# Substitutions in a nanobody directed at a bacterial rhodanese-related sulfurtransferase

Target, a bacterial rhodanese-related sulfurtransferase or one domain of it: MQLIEWMQEWVAKNCNGDWEHNQNFTITTIDNPGWSITVNLVDTDLEEKLFTTIDYDKSETDWYYCRVKNGRFEADGGVRNLVDMIHVFIKWAES

Starting nanobody, numbered sequentially rather than by an antibody scheme: QVQLQESGGGLVQTGGSLRLSCKASGRTSDILFMAWSRQAPGKQREFVASIYTTLGNTYYSGSVKGRFTVSRDNAKETVYLQMNDLKPEDSAVYYCAAKVISASETETGVAEYWGRGTQVTVSS

Backbone model:
């Protein structure tokens, strides 16, 4: 399954007439430079799922910080780490 | 801990093919991706190809795209690199790597493991 297709299907399965009316899956650039991912977990099967915070910092272009707090998955990372952070989310979601 | 063992290197003529293998052992369930990198004498190590364990997505450097194929056998915990249409510029030591995300007790859970490498030599 393509990475984009996985994200589309995950969002689609969490549409329940209410959840989808917020900014619930956001990917944006940040001024570090890099990427930020935010996923609303409230009313999803991940809401109560434990996540061990990842604090990885190898270089200016190879770093990411992933955590779950306040009902949200939040990840920030380097300009070349977008794909890694999405796969971190997938691996956690399917564990 | 994860251990990686490459095999399949050797001498091959320009235009030929070779298949590298990398067997992973240890705590392999925590592997996020496995990758191939290579290093020619006097050059920095460069990325060749990777495969993610989540969905099996593959990524290639521009210099090998269309000629090399990375694949994974989950049952044998082995990653392969099929190298076709080999060129003298592909001569290098090829290294297998795994990026592991530890699910356990510590705050920082990412580690990299590397194999010893296998030599590929492409003769003209």
């Amino acid at each position: 399954m393509q990475l984009i297709e996985w994200m589309q299907e995950w969002v689609a399965k969490n549409c329940n007439g209410d959840w989808e009316h917020n900014q619930n899956f956001t990917i944006t650039t940040i001024d570090n430079p890099g990427w930020s991912i935010t996923v609303n977990l409230v009313d999803t099967d991940l809401e109560e799922k434990l996540f061990t915070t990842i604090d990885y910092d190898k270089s200016e272009t190879d770093w990411y910080y992933c955590r779950v707090k306040n009902g949200r998955f939040e990840a920030d990372g380097g300009v070349r780490n977008l794909v890694d952070m999405i796969h971190v989310f997938i691996k956690w979601a399917e564990s | 801990q994860v251990q990686l063992q490459e095999s399949g290197g050797g001498l091959v003529q320009t235009g030929g093919s070779l298949r590298l293998s990398c067997k992973a052992s240890g705590r392999t369930s925590d592997i996020l991706f496995m990758a191939w990198s290579r290093q020619a004498p006097g050059k920095q190590r460069e990325f060749v190809a990777s495969i993610y364990t989540t969905l099996g997505n593959t990524y290639y450097s521009g210099s090998v795209k269309g000629r090399f194929t990375v694949s994974r056998d989950n049952a044998k915990e082995t990653v392969y690199l099929q190298m076709n249409d080999l060129k003298p510029e592909d001569s290098a030591v090829y290294y297998c790597a795994a990026k592991v995300i530890s699910a356990s007790e510590t705050e920082t859970g990412v580690a990299e493991y590397w194999g010893r490498g296998t030599q590929v030599t492409v003769s003209s």

All structures and binding effects described here are computed predictions, and none has been measured.

## 1. Y59T

With Y59T in CDR2, the nanobody is predicted to bind worse. Tyr59 rests against Val83 on a target helix, whereas threonine makes no lasting contact, probably because it is too short. The starting sequence remains the working design.

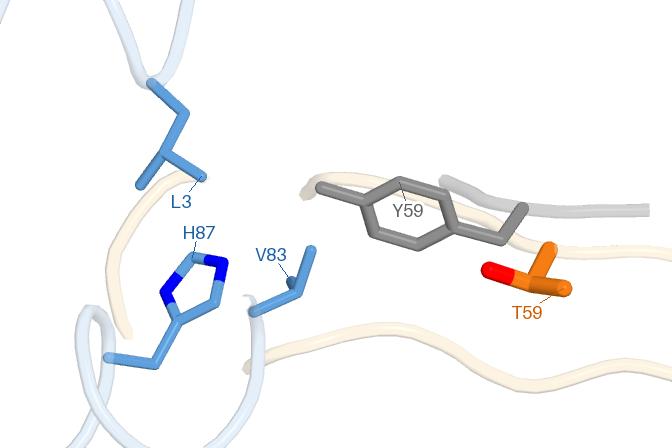
Y59T near target Leu3, Val83 and His87, with the old side chain gray, the new one orange and target residues blue. These views use one predicted model apiece and draw its polar contacts as dashes; the discussion ignores those that don't recur across predictions.

## 2. L55W

L55W in CDR2 leaves computed binding about level and is not kept. Leu55 lies against target Leu3, Trp6 and Ile90. In a shifted pose, tryptophan meets target Gln2, Leu3 and Val83 and hydrogen-bonds to the Met1 backbone. Binder Tyr52 and Thr54 lose their hydrogen bonds to the target, which may offset the gains.

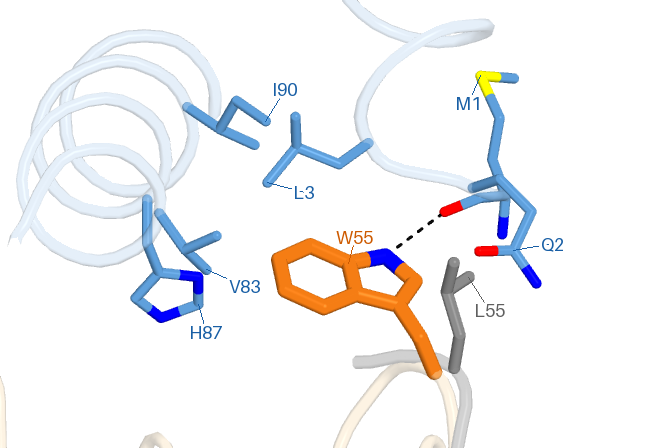
L55W near target Met1, Gln2, Leu3 and Val83, with the old binder overlaid on the new pose.

## 3. I31D

The CDR1 substitution I31D is strongly disfavored by the calculation. Ile31 only grazes target Lys91, and although aspartate might be expected to pair with lysine, the mutant has no reliable pose. So slight an original contact does not explain the loss.

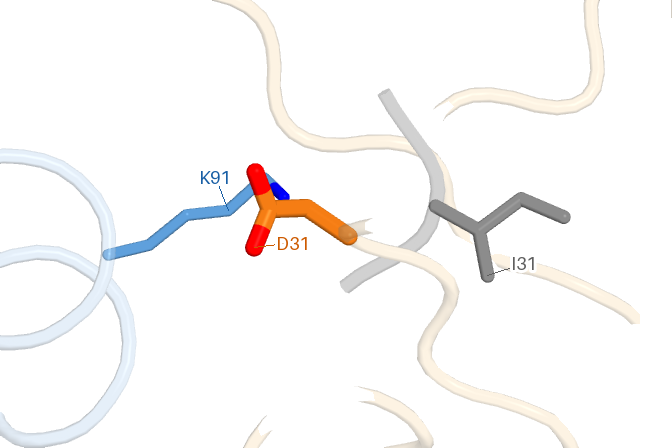
I31D near target Lys91, with the mutant overlaid on the earlier pose.

## 4. T108R

T108R in CDR3 ranks about the same and is set aside. Thr108 brushes target Thr53, Asp55 and Tyr56. Arg108 bonds to the strand residue Asp55, but backbone to backbone, an interaction that needs no arginine side chain.

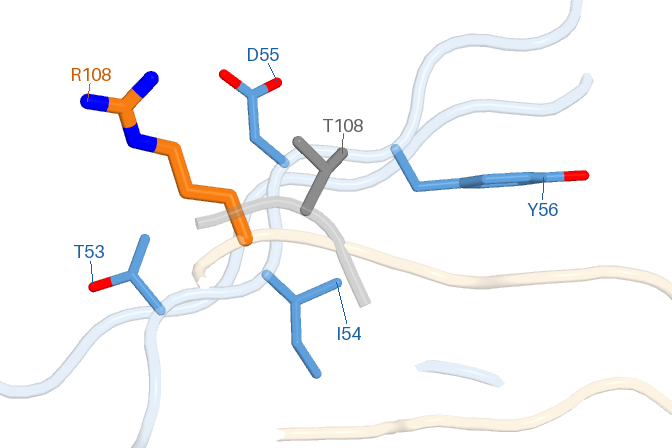
T108R beside target Thr53, Ile54, Asp55 and Tyr56.

## 5. Y52I, Y59R and T106V

Together, Y52I and Y59R in CDR2 and T106V in CDR3 are predicted to diminish binding greatly. Both tyrosines normally touch target Val83, and Tyr52 also meets His87 and hydrogen-bonds to Asp84; Thr106 has no stable contact. Losing the rings may be why no dependable pose emerges, but the substitutions cannot be judged separately.

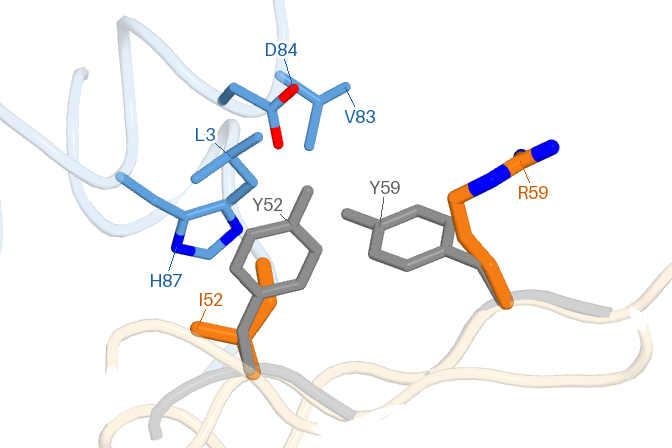
Y52I and Y59R near target Val83, Asp84 and His87, overlaid on the earlier pose.

## 6. A103D

Computed binding goes up with A103D in CDR3, and this mutant becomes the working design. Ala103 skims target Thr52, while aspartate holds no persistent contact. Binder Thr108 gains a backbone bond to target Asp55, but that bond brought no benefit with T108R, so the contacts leave the gain unexplained.

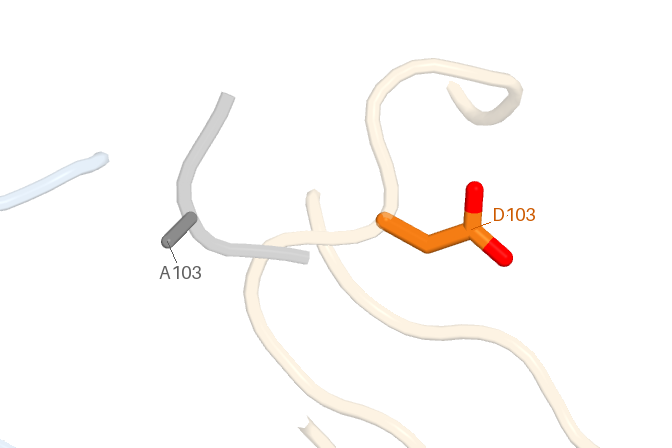
A103D, with the old binder overlaid on the new pose and no target residue close enough to draw.

## 7. Y52R, Y59F and T108S

The mutant carrying Y52R, Y59F and T108S ranks far lower and cannot be placed on the target with confidence. Arginine could in principle pair with target Asp84, but it lacks the ring that Tyr52 lays against Val83 and His87. That is only one possible cause, since the other substitutions alter the binder's contacts with target Val83 and Asp55.

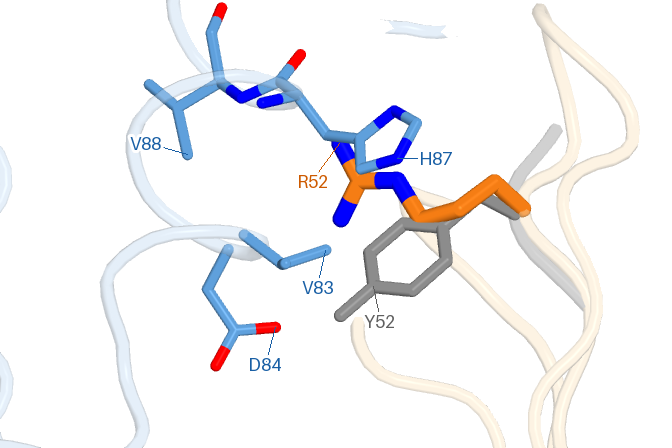
Y52R near target Val83, Asp84, His87 and Val88, overlaid on the earlier pose.

## 8. N57D

N57D in CDR2 is predicted to boost binding and joins the working design. Asn57 simply leans on target His87, whereas aspartate hydrogen-bonds to it, and a carboxylate plausibly suits the imidazole better. Binder Thr54 gives up its own bond to His87 and settles against target Glu94, while binder Lys99 gains a salt bridge with target Asp62.

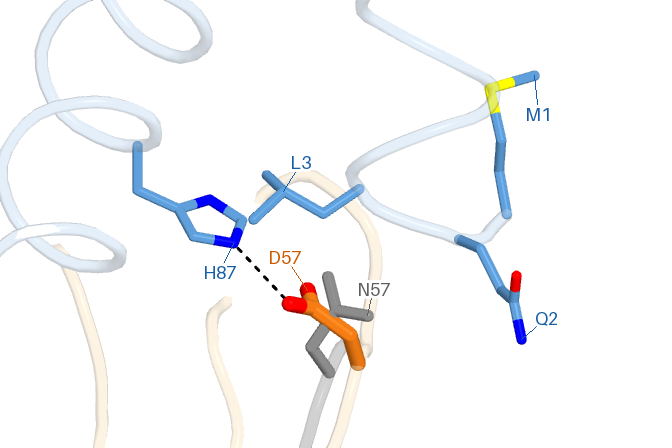
N57D with target Met1, Gln2, Leu3 and His87.

## 9. I31F, K99H and D103E

The combination of I31F, K99H and D103E is favored by the calculation, and all three enter the working design. In CDR3, Lys99 hydrogen-bonds to target Tyr56 and pairs with Asp62. Histidine instead nestles against the strand residues Tyr56 and Tyr64, hydrogen-bonding to the latter, while binder Glu112 picks up a bond to Tyr56. Phe31 and Glu103 only skim target Lys91 and Thr52, respectively. His99 makes the most visible change, but its contribution is not isolated.

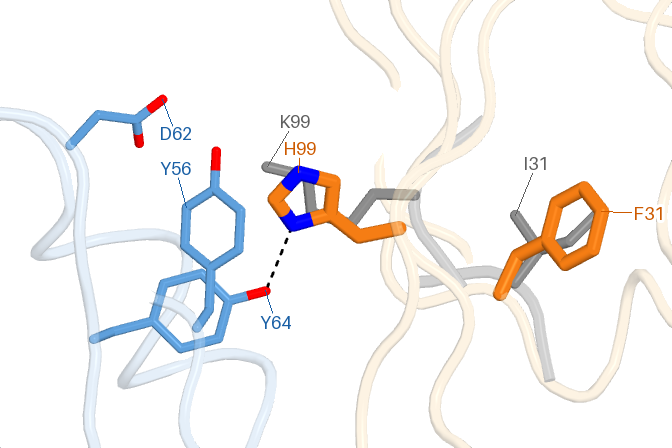
K99H and I31F, with target Tyr56, Asp62 and Tyr64.

## 10. L55V

After L55V, computed binding goes down sharply. Leu55 now contacts target Gln2, Leu3, Trp6, His87 and Ile90, with a backbone hydrogen bond to Gln2. Valine retains only Trp6, suggesting that this largely hydrophobic patch between helices needs a longer side chain.

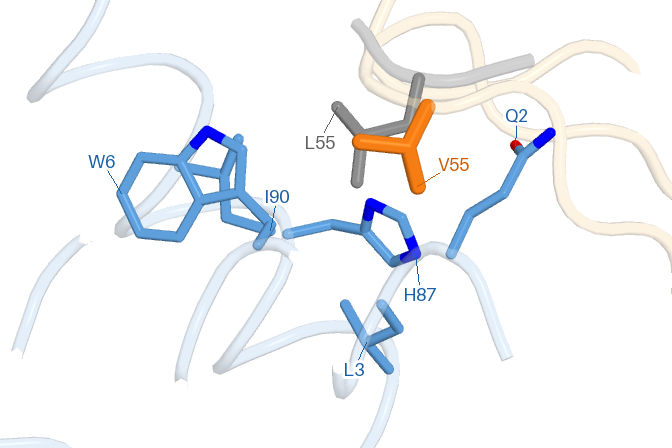
L55V among target Gln2, Leu3, Trp6, His87 and Ile90.

## 11. I101E

The CDR3 mutant I101E is predicted to bind much worse. Glutamate, like isoleucine, sits against target Ile54 and Lys91, but no salt bridge appears. The likely cost is an unpaired charge beside a nonpolar surface, and binder Thr108 also loses its backbone bond to target Asp55.

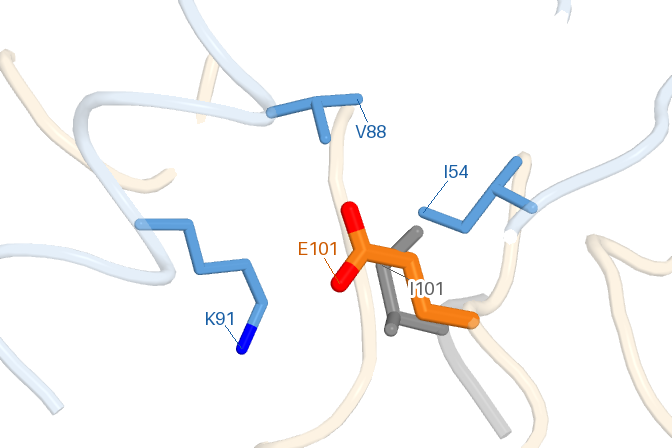
I101E near target Ile54, Val88 and Lys91.

## 12. Y52F

Y52F ranks lower than the working design. The ring stays against target Val83 and His87 and touches Asp84, but without the hydroxyl it cannot hydrogen-bond to that carboxylate. This implies that the hydroxyl contributes beyond the packing of the ring.

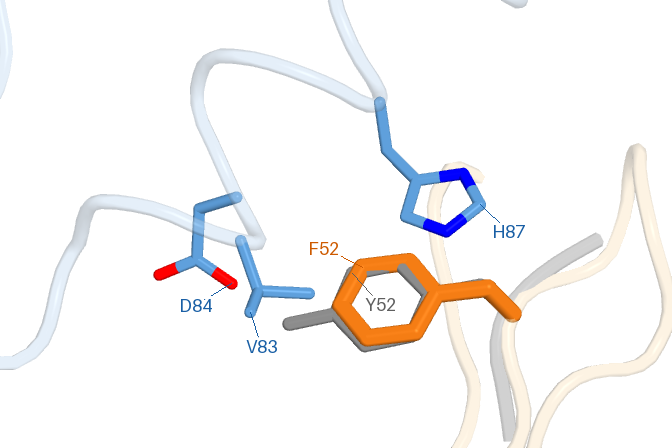
Y52F against target Val83, Asp84 and His87.

## 13. L55H, Y59F and T108A

Combining L55H, Y59F and T108A sends computed binding steeply down, and no credible pose is found. Polar histidine may fit poorly where Leu55 meets target Leu3, Trp6 and Ile90. However, the residues facing target Val83 and Asp55 change too, and Y59F also appeared in the seventh mutant, so the cause remains open.

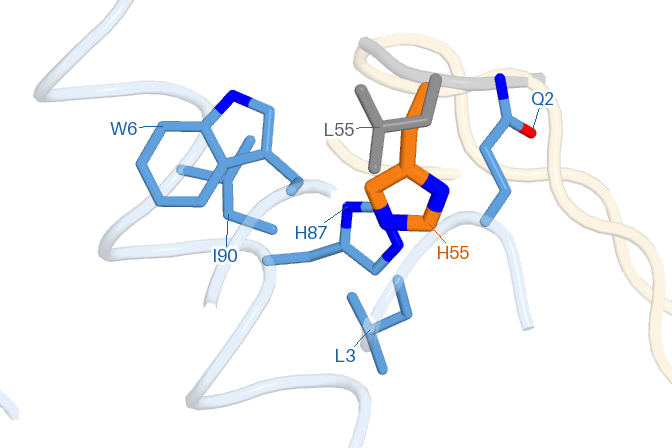
L55H near target Leu3, Trp6 and Ile90, overlaid on the earlier pose.

## 14. H99S

H99S is predicted to diminish binding. Serine scarcely reaches target Tyr64, giving up the histidine's hydrogen bond and its packing with both tyrosines, and binder Glu112 loses its bond to target Tyr56. The site seems to need a side chain with more reach.

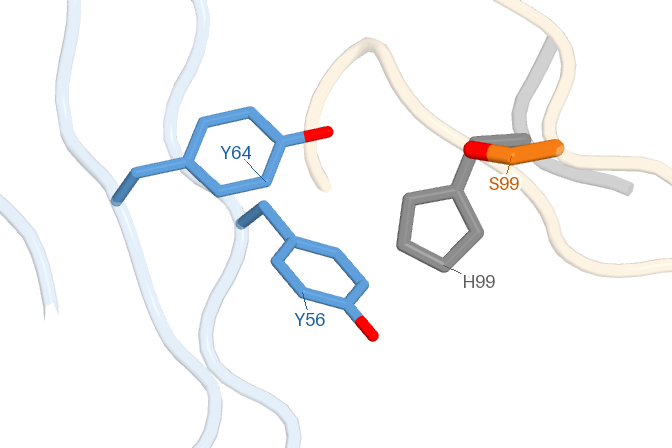
H99S beside target Tyr56 and Tyr64.

## 15. T54S

Computed binding is essentially unchanged by T54S in CDR2, which is not adopted. Thr54 rests on target Ile90 and Glu94, while serine touches them only lightly. The methyl group apparently adds little, or a new backbone bond from binder Phe31 to target Lys91 compensates.

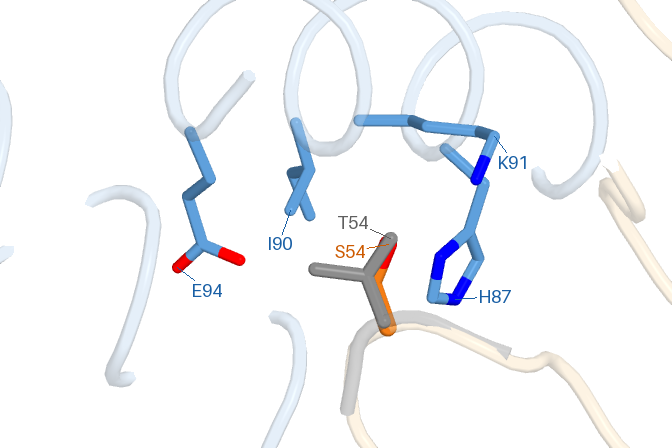
T54S near target His87, Ile90, Lys91 and Glu94.

## 16. Y52F, T54V and L55W

The calculation heavily disfavors Y52F, T54V and L55W together. Phe52 again lacks the bond to target Asp84, and Val54 exchanges target Glu94 for Lys91. Trp55 covers much of the leucine's patch but loses target His87 and the backbone bond to Gln2. Y52F is unfavorable alone and L55W was neutral in the starting design, but the shares here cannot be assigned.

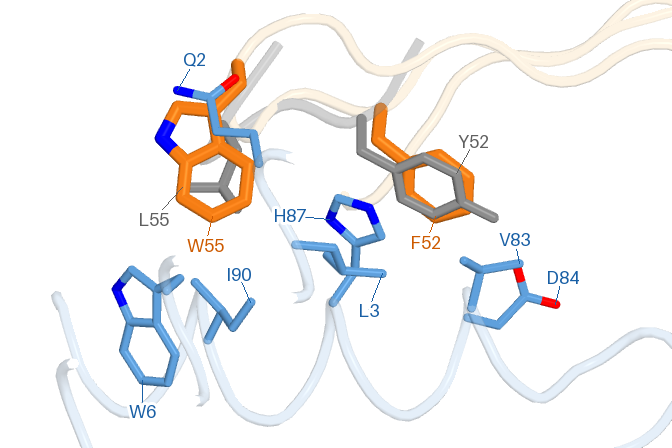
L55W and Y52F with target Gln2, Leu3, Trp6, Asp84, His87 and Ile90.

## 17. F33Y, Y59H and G109D

With F33Y in CDR1, Y59H in CDR2 and G109D in CDR3, the nanobody is predicted to bind worse. Either ring at position 33 only brushes target Asp84. His59 loosens the contact with target Val83, and Asp109 loses the glycine's faint contacts with target Thr52, Thr53 and Ile54. Weaker packing at Val83 would agree with Y59T, though it is not isolated here.

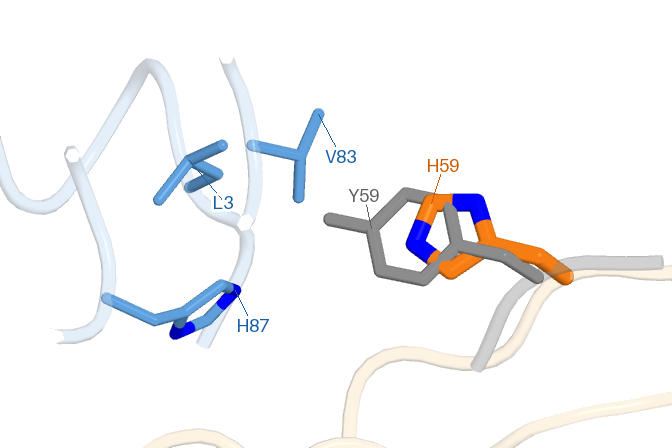
Y59H near target Leu3, Val83 and His87.

## The final design and the preferences of the target

The best design overall is the ninth mutant, which differs from the start by I31F, N57D, K99H and A103E. It is predicted to bind far better, with a confidently modelled interface.

Final sequence: QVQLQESGGGLVQTGGSLRLSCKASGRTSDFLFMAWSRQAPGKQREFVASIYTTLGDTYYSGSVKGRFTVSRDNAKETVYLQMNDLKPEDSAVYYCAAHVISESETETGVAEYWGRGTQVTVSS

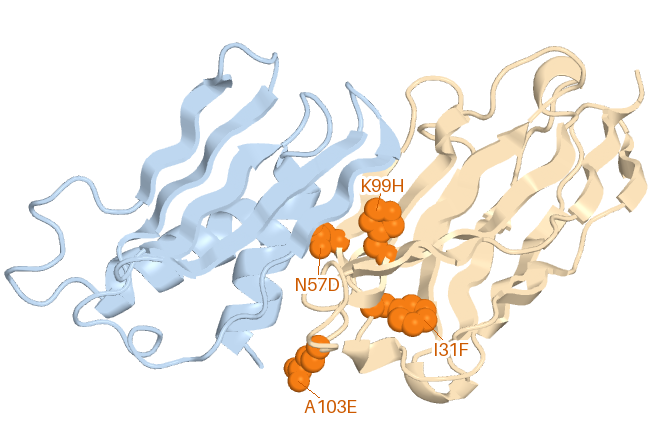
The final complex, with the target pale blue, the binder pale orange and side chains that differ from the start as orange spheres.

On the target's helices, the predictions favor a substantial hydrophobic side chain at binder position 55, against Leu3, Trp6 and Ile90; leucine serves, and tryptophan offers no gain. They favor tyrosine at 52, with its hydroxyl bonded to target Asp84, tyrosine at 59 over Val83, and aspartate at 57 facing His87. Position 54 accepts threonine or serine.

On the target's strands, they favor histidine over serine at binder position 99, against Tyr56 and Tyr64, and nonpolar isoleucine at 101, against Ile54. Binder Thr108, Val110 and Glu112 complete this side through a backbone bond to target Asp55, packing with Ile54 and Tyr56, and a salt bridge with Lys58. An acidic residue at 103 appears helpful for reasons the contacts do not reveal.

The predictions argue against shortening binder residues 55, 59 or 99 and against removing the Tyr52 hydroxyl. They also disfavor aspartate at 31 and glutamate at 101, even though target Lys91 lies near both.